# Nanobody design against an Actinomycetes LLM class flavin-dependent oxidoreductase

Target sequence: MRTGIVVTARPGVEELAVLAEELGFSSFWVYDTPMVNGDPFISLGLCAKATSRIKLGIGVTSPALRSSPAAAAAVASLNAIAPGRVICGIGTGNTARRTLGMLPTKMAELEAFTASMQDLTAGRETGYTEGDLARTIKFLHVGPYVNVTDPVEFVVAAFGAKAARIAGRRGAGVISFGLLAPEAWTAFDAARREAAREAGRPRRPSPT

Starting nanobody, numbered sequentially rather than by an antibody scheme: EVQLVESGGGLVQAGGSLRLSCVASGITISDDDLAWYRQPPGNERDWVATIEKTTTKYADSVKGRFTVSRDNAKNTLYLQMNSLEPEDTATYYCWDDDYEIWGQGTLVTVSS

Structure prediction before any mutation:
């Protein structure tokens, strides 16, 4: 059985990560909610240093919070500290953003961000657009600085069918922090699997 | 500021009709995948209908009785509900699947 815990970013969070590992949790997640909590990547770096086996998750980042090269740099750096233990959660954050009166993010932006993150953290080139400027980007120096060799697991926070289909098309898992009834999970997972088949991808099990 | 606001709910006798509206502000919904959900008292939120660019889809329990539509000029999603039954009593919510945003809900009560 896979079990995870989500906590707020703050000093001392690594003590909770150690405890979660000792208690047999499979994953330990930190919210990416700037202006509300501390920085999740600083917190996860401390957790990565303090633990040896537990999976460490960003729960979740979004294109509204960070550019894909900045987020990929943080994720690949974390993966250098905790090789193969990083789970990158990606979502729009629009439920919380609407509550705070912030600008919404659309599903097309979410998919492009996910694709770019997957490319960069695997050491591949990706297209990146900033305003009217488009460039092909990649990590220039990987050996001593970042880890793009050990895979980073990607999950998409899905509250609807379109987000679940994005996960399927991208070969990513699905996660929901709102906890759904089992039949709701079945519907989201079915949508993810259908989108993966249409994109020619093997079925990928949900990490939650 | 960014909102989906439902209206048109109320008390209606079985066999009657209602038209629900969901008006968007702060975003444009004209190309979005949109849906109606309903939450019966004491129960979970159930899917009712979806409108996509080229298709509409309906839950089996409402097929032939409910029609989803949109008016892009008014930035509005509609649900026409005909032949209402007491089992249709619920709070009805609109959902924008492109932004993952819920409306606030409008109560429909169908009396026998």
């Amino acid at each position: 059985m896979r079990t995870g815990i989500v906590v707020t970013a703050r000093p001392g969070v690594e003590e909770l990560a150690v405890l979660a590992e000792e208690l047999g949790f499979s994953s330990f997640w930190v919210y990416d909610t700037p202006m509300v909590n501390g920085d999740p990547f600083i917190s996860l770096g401390l957790c990565a240093k303090a633990t040896s086996r537990i999976k460490l998750g960003i729960g979740v980042t979004s294109p509204a919070l960070r550019s894909s090269p900045a987020a990929a740099a943080a994720v690949a750096s974390l993966n250098a500290i905790a090789p193969g233990r990083v789970i990158c959660g990606i979502g729009t954050g629009n439920t919380a953003r609407r509550t705070l009166g912030m600008l919404p993010t659309k599903m097309a932006e979410l998919e492009a961000f996910t694709a770019s993150m997957q490319d960069l953290t695997a050491g591949r080139e990706t297209g990146y657009t900033e305003g009217d400027l488009a460039r092909t980007i990649k990590f220039l120096h990987v050996g001593p600085y970042v880890n793009v060799t050990d895979p980073v697991e990607f999950v998409v926070a899905a509250f609807g069918a379109k987000a679940a289909r994005i996960a399927g098309r991208r070969g990513a898992g699905v996660i929901s922090f709102g906890l759904l009834a089992p039949e709701a999970w079945t519907a989201f997972d079915a949508a993810r699997r259908e989108a993966a088949r249409e994109a020619g991808r093997p079925r990928r099990p949900s990490p939650t | 500021e960014v909102q989906l606001v439902e209206s048109g709910g109320g008390l209606v006798q079985a066999g009657g009709s209602l038209r629900l509206s969901c008006v968007a502000s702060g975003i444009t919904i004209s190309d979005d995948d949109l849906a109606w959900y309903r939450q019966p008292p004491g129960n979970e939120r159930d899917w009712v209908a979806t409108i996509e660019k080229t298709t509409t889809k309906y839950a089996d329990s409402v097929k032939g009785r409910f029609t989803v539509s949109r008016d892009n000029a008014k930035n509005t999603l509609y649900l026409q509900m005909n032949s209402l039954e007491p089992e249709d009593t619920a709070t009805y919510y609109c959902w924008d699947d492109d932004y993952e945003i819920w409306g606030q809900g409008t109560l429909v009560t169908v009396s026998s």

Nothing here has been assayed; all structures and effects on binding are a model's predictions.

## Round 1: p.Thr28Gly

The p.Thr28Gly variant is predicted to bind worse and is dropped. Binder Thr28, in CDR1, has no stable contact with the target, yet the glycine variant cannot be placed with confidence. Glycine may loosen the loop, but the contacts do not explain the loss.

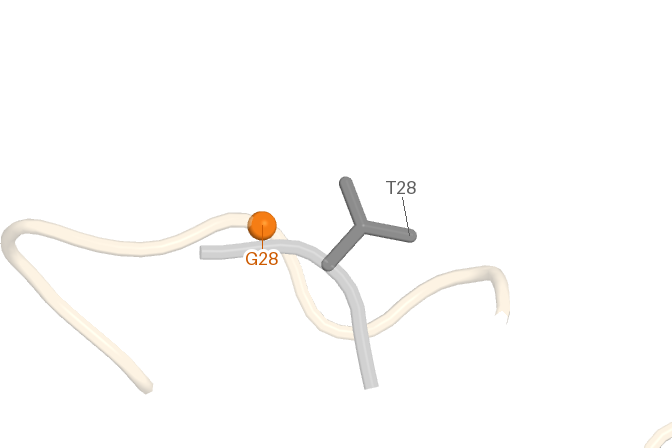
The p.Thr28Gly site, with the old side chain gray and the new orange; target residues, blue in close-ups, are too distant to appear. Only one of the repeated predictions is pictured each time, with dashes for its possible hydrogen bonds; the text goes by what most predictions agree on, which may be fewer bonds.

## Round 2: p.Asp33Ile/p.Asp97Arg

Applied to the incumbent, still the starting design, p.Asp33Ile/p.Asp97Arg disfavors predicted binding. Binder Asp33 in CDR1 forms a salt bridge with target Lys162, while Asp97 in CDR3 lies against target Gly160 and Lys162 and hydrogen-bonds to the backbone of Ala161 and Lys162. The variant has no reliable pose. Removing two acids and adding a positive charge beside a lysine is a likely cause, though the mutations' shares cannot be separated.

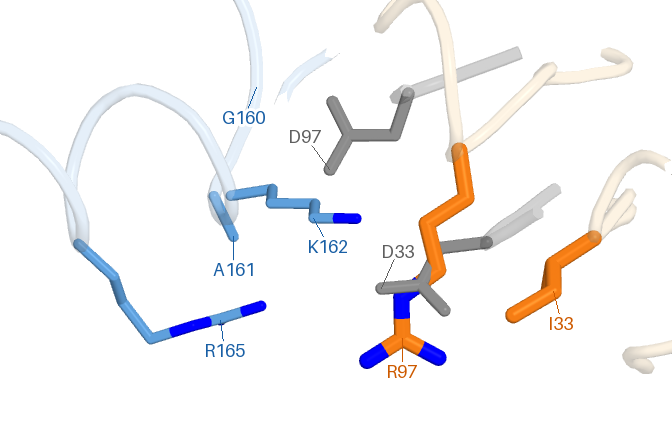
The p.Asp33Ile/p.Asp97Arg sites with target Gly160, Ala161, Lys162 and Arg165.

## Round 3: p.Glu52Asp/p.Asp97Gly

With p.Glu52Asp/p.Asp97Gly in place, the binder is predicted to underperform the incumbent. Binder Glu52 in CDR2 makes no lasting target contact, whereas glycine at 97 deletes the carboxylate that engages the target backbone. The model finds no convincing pose. Position 97 is the likelier culprit, but this round does not isolate it.

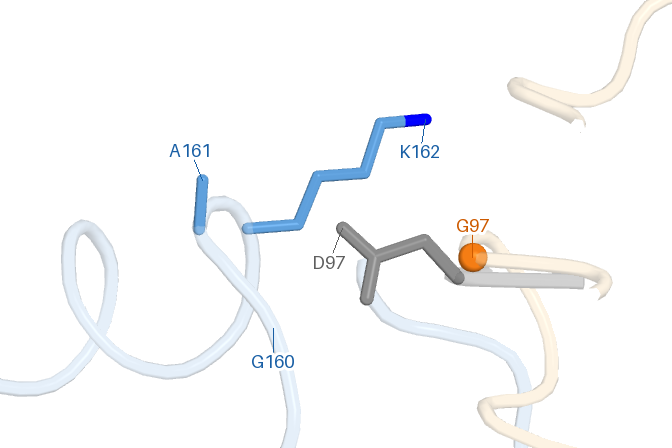
The p.Asp97Gly site with target Gly160, Ala161 and Lys162.

## Round 4: p.Ile27Tyr

The p.Ile27Tyr variant is predicted to bind better and becomes the incumbent. In CDR1, Ile27 rests on target Pro104; the tyrosine lies against target Leu103 instead. Binder framework residue Val2 also gains contacts with target Met102 and Leu103, and a backbone hydrogen bond to target Arg98. The larger ring may help seat both CDR1 and the N-terminus on this nonpolar stretch of loop.

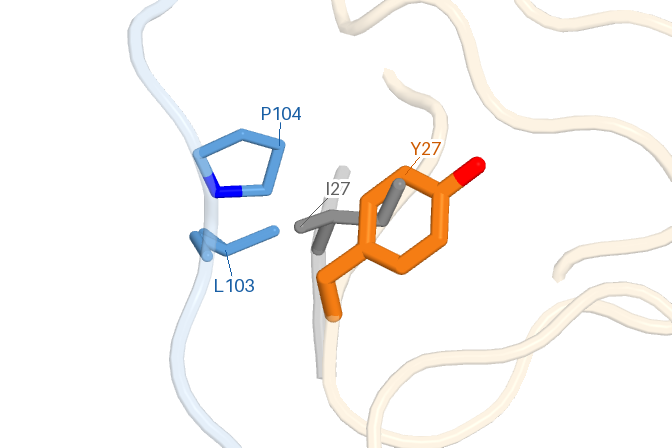
The p.Ile27Tyr site with target Leu103 and Pro104.

## Round 5: p.Lys53Glu

Applied to the incumbent, p.Lys53Glu is about neutral for predicted binding and is not kept. Neither lysine nor glutamate at this CDR2 position engages the target consistently, which probably explains why reversing the charge matters so little.

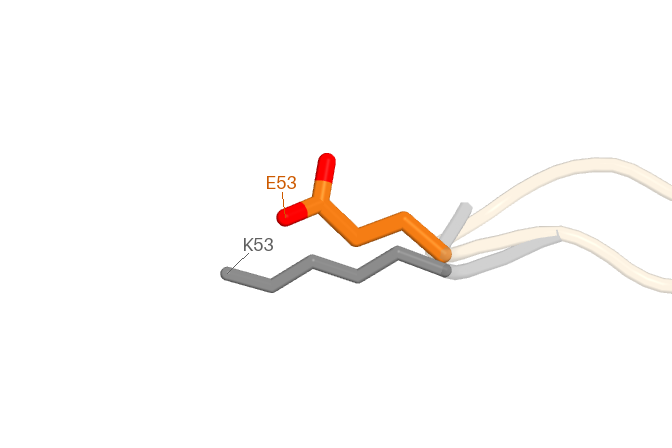
The p.Lys53Glu site, with the old binder laid onto the new pose and no target residue near enough to draw.

## Round 6: p.Asp98Ala

With p.Asp98Ala in place, the binder is predicted to fall far short of the incumbent. Binder Asp98 in CDR3 touches target Lys106 and Lys162, forms a salt bridge with the latter, and pairs backbone to backbone with target Met107. Alanine could in principle keep the backbone bond, so the lack of a trustworthy pose suggests that the acid between the two lysines is an anchor.

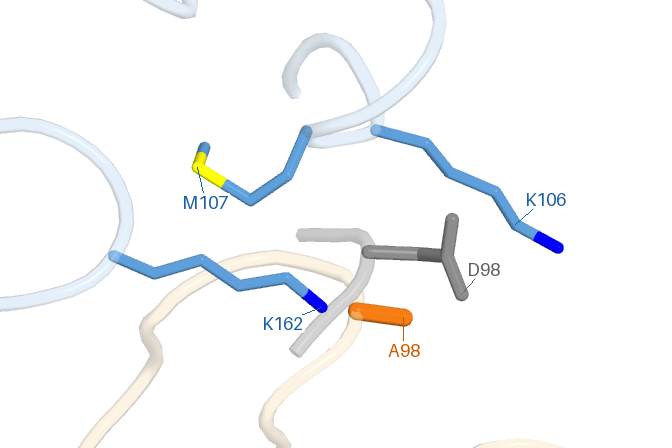
The p.Asp98Ala site with target Lys106, Met107 and Lys162.

## Round 7: p.Ile101Ser

The p.Ile101Ser variant is predicted to bind far worse and is dropped. Binder Ile101 in CDR3 sits against target Arg98 and Pro104, and with serine the model cannot settle on a complex. A small polar side chain probably fails to cover the proline ring and the arginine's aliphatic stem.

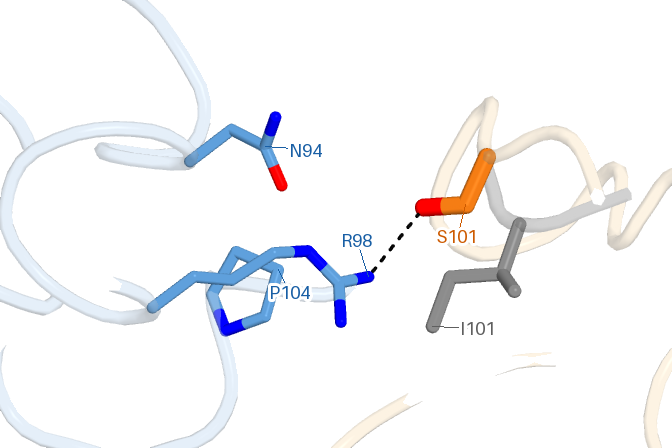
The p.Ile101Ser site with target Asn94, Arg98 and Pro104.

## Round 8: p.Tyr27Ile/p.Glu52Arg

Applied to the incumbent, p.Tyr27Ile/p.Glu52Arg strongly disfavors predicted binding. The reversion removes the ring that meets target Leu103, while the CDR2 mutation flips the charge of a residue with no stable contact. No dependable pose results. Round 4 suggests that losing tyrosine contributes; added positive charge may also suit this basic site poorly, though no contact shows it.

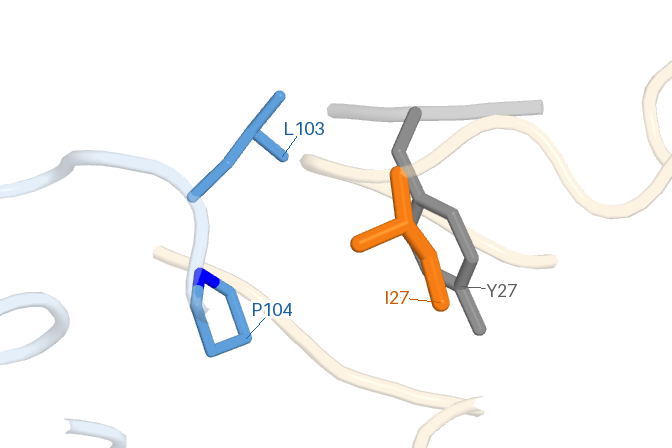
The p.Tyr27Ile site with target Leu103 and Pro104.

## Round 9: p.Asp97Tyr

With p.Asp97Tyr in place, the binder is predicted to underperform the incumbent. Tyrosine still touches target Lys162 but loses aspartate's hydrogen bonds to the backbone of Ala161 and Lys162. Nearby, binder Tyr99 loses its backbone bond to target Asn94, and binder Glu100 its contact with target Thr92. Together with rounds 2 and 3, this suggests that position 97 needs a compact hydrogen-bond acceptor.

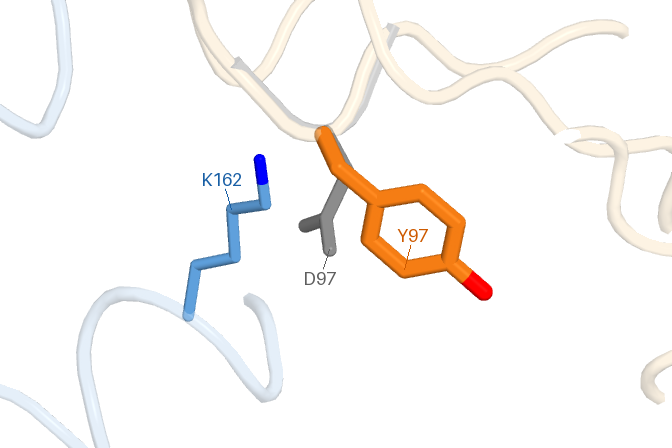
The p.Asp97Tyr site with target Lys162, the old binder laid onto the new pose.

## Round 10: p.Tyr99Thr

The p.Tyr99Thr variant is predicted to bind better and is carried forward with Tyr27. Threonine at this CDR3 position retains the backbone hydrogen bond to target Asn94 and the packing against Pro104 and Lys106, but gives up Leu103 and Thr105.

Binder Val2 leaves target Met102 and Leu103 for Pro104, and binder Tyr27 likewise moves from Leu103 to Pro104. The backbone of binder Thr28 gains a hydrogen bond to target Lys106. The smaller side chain may give CDR1 room to settle more favorably on the target loop.

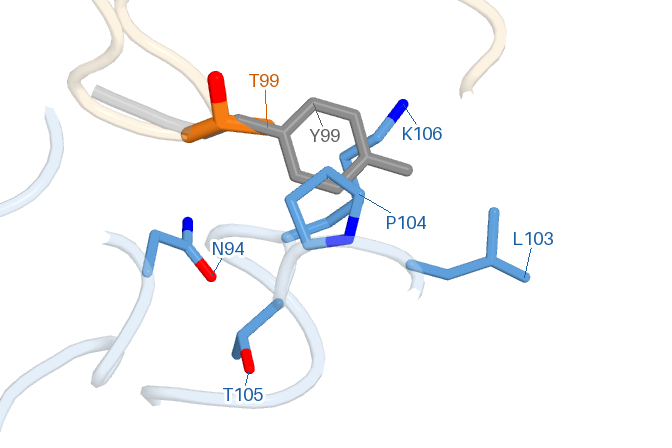
The p.Tyr99Thr site with target Asn94 and Leu103 through Lys106.

## Round 11: p.Thr55Ser/p.Ile101Trp

Applied to the incumbent, p.Thr55Ser/p.Ile101Trp favors predicted binding, and both mutations are kept. Binder position 55 in CDR2 has no persistent contact before or after. Trp101 preserves isoleucine's packing on target Arg98 and Pro104, and also reaches target Asn94 and hydrogen-bonds to its backbone. Binder framework residue Trp102 gains a backbone bond to target Arg98, while binder Val2 stops packing against Arg98 and Pro104.

The indole offers both a broad surface and an NH donor, making it the plausible source of the gain, although it is not tested alone.

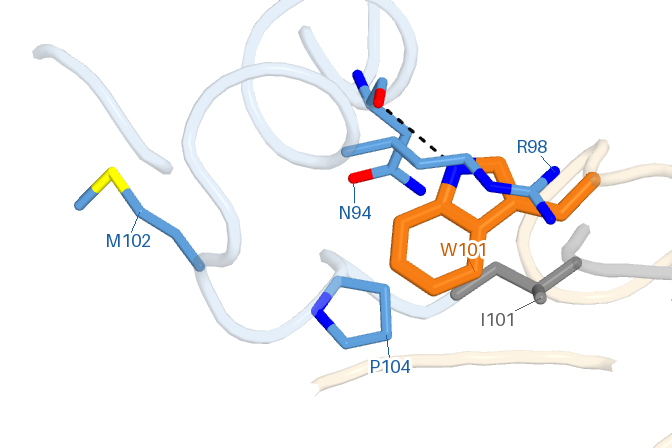
The p.Ile101Trp site with target Asn94, Arg98, Met102 and Pro104.

## Round 12: p.Thr28Gly/p.Thr99Val

With p.Thr28Gly/p.Thr99Val in place, the binder is predicted to roughly match the incumbent, which stays. Binder Gly28 keeps the backbone bond to target Lys106, and Val99 reproduces threonine's contacts with target Asn94, Pro104 and Lys106. Both positions hydrogen-bond through the main chain, so their hydroxyls appear dispensable here. The contacts leave open why Gly28 is tolerated now but not in round 1; the two mutations could also offset each other.

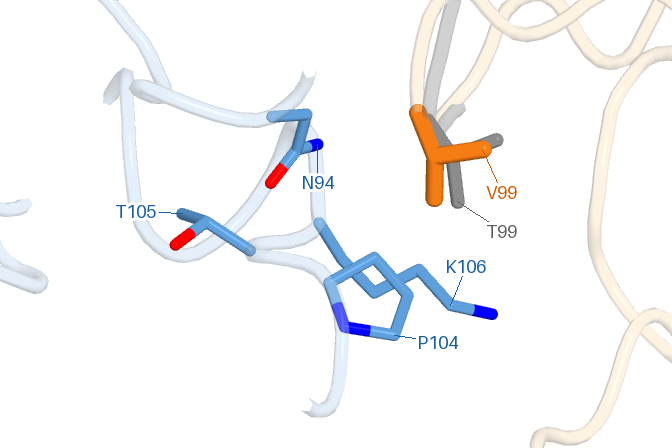
The p.Thr99Val site with target Asn94, Pro104, Thr105 and Lys106.

## Round 13: p.Asp33Ser

The p.Asp33Ser variant is predicted to bind worse and is dropped. Serine loses both the packing and the salt bridge with target Lys162. Binder Asp32 switches its salt bridge from target Lys106 to Lys162, binder Asp98 picks up Lys106, and binder Tyr27 loses touch with it. The remaining acids apparently cannot make up for the missing charge by rearranging.

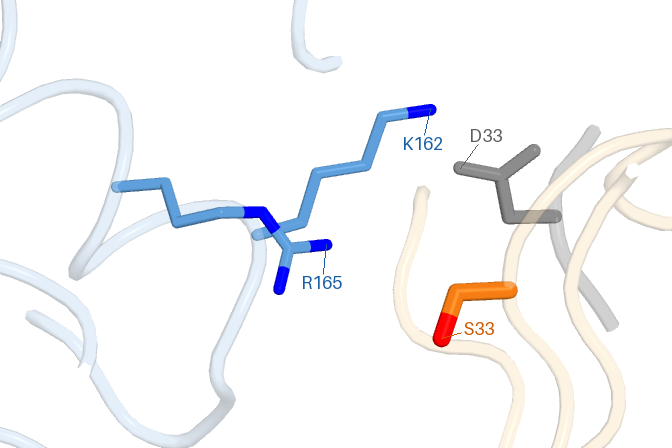
The p.Asp33Ser site with target Lys162 and Arg165.

## Round 14: p.Asp98Glu

Applied to the incumbent, p.Asp98Glu disfavors predicted binding. Glutamate keeps the salt bridge to target Lys162 and packs against Lys106 and Met107, but a side-chain hydrogen bond to the Met107 backbone replaces the main-chain pairing. Binder Tyr27 and Asp32 also lose their packing on target Lys106. With charge conserved, the extra methylene probably disturbs the fit between the loops.

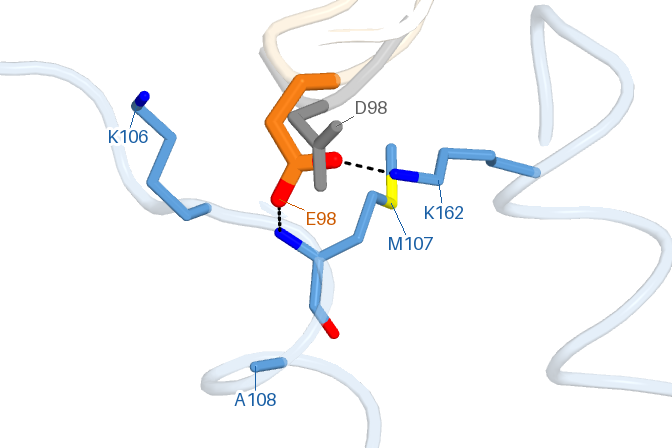
The p.Asp98Glu site with target Lys106, Met107, Ala108 and Lys162.

## Round 15: p.Asp32Tyr/p.Asp98Glu

With p.Asp32Tyr/p.Asp98Glu in place, the binder is predicted to underperform the incumbent by a wide margin. Tyrosine removes the CDR1 acid that pairs with target Lys106, and the variant cannot be docked confidently. The loss exceeds that from p.Asp98Glu alone, suggesting a further cost from the missing salt bridge or the added bulk.

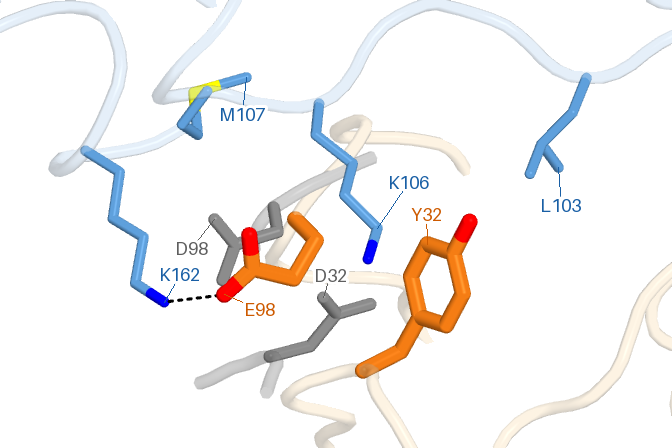
The p.Asp32Tyr/p.Asp98Glu sites with target Leu103, Lys106, Met107 and Lys162.

## The resulting design

The best design is p.Ile27Tyr/p.Thr55Ser/p.Tyr99Thr/p.Ile101Trp, from round 11. It is predicted to bind far better than the starting nanobody, with moderate confidence in the modelled interface.

Final sequence: EVQLVESGGGLVQAGGSLRLSCVASGYTISDDDLAWYRQPPGNERDWVATIEKTSTKYADSVKGRFTVSRDNAKNTLYLQMNSLEPEDTATYYCWDDDTEWWGQGTLVTVSS

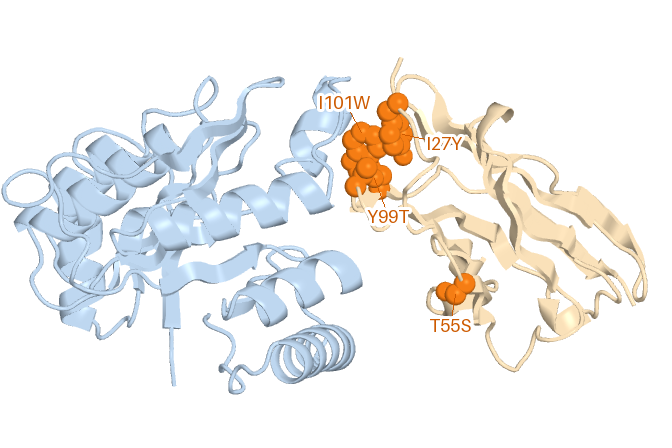
The whole final complex, with the target pale blue, the binder pale orange and side chains that differ from the start as orange spheres.

## What this target wants from a binder

The predictions favor short acidic side chains around the target's two lysines: binder Asp32 at Lys106, Asp33 and Asp98 at Lys162, and Asp97 at the Lys162 backbone. Binder Asp98 also pairs with the main chain of target Met107.

Around target Pro104, they favor tyrosine at binder position 27, a small branched residue at 99 (threonine, possibly valine) and a large hydrophobic one at 101, with tryptophan in the best design. Binder Trp95 and Glu100 pack against target Phe159, and Glu100 hydrogen-bonds to the backbone of Phe159 and Gly160, but neither position is varied.

The predictions argue against replacing the interface aspartates, even with glutamate at 98, and against a small polar residue at 101. Glycine at 28 shows no benefit, and the CDR2 positions tried show no steady contact to build on.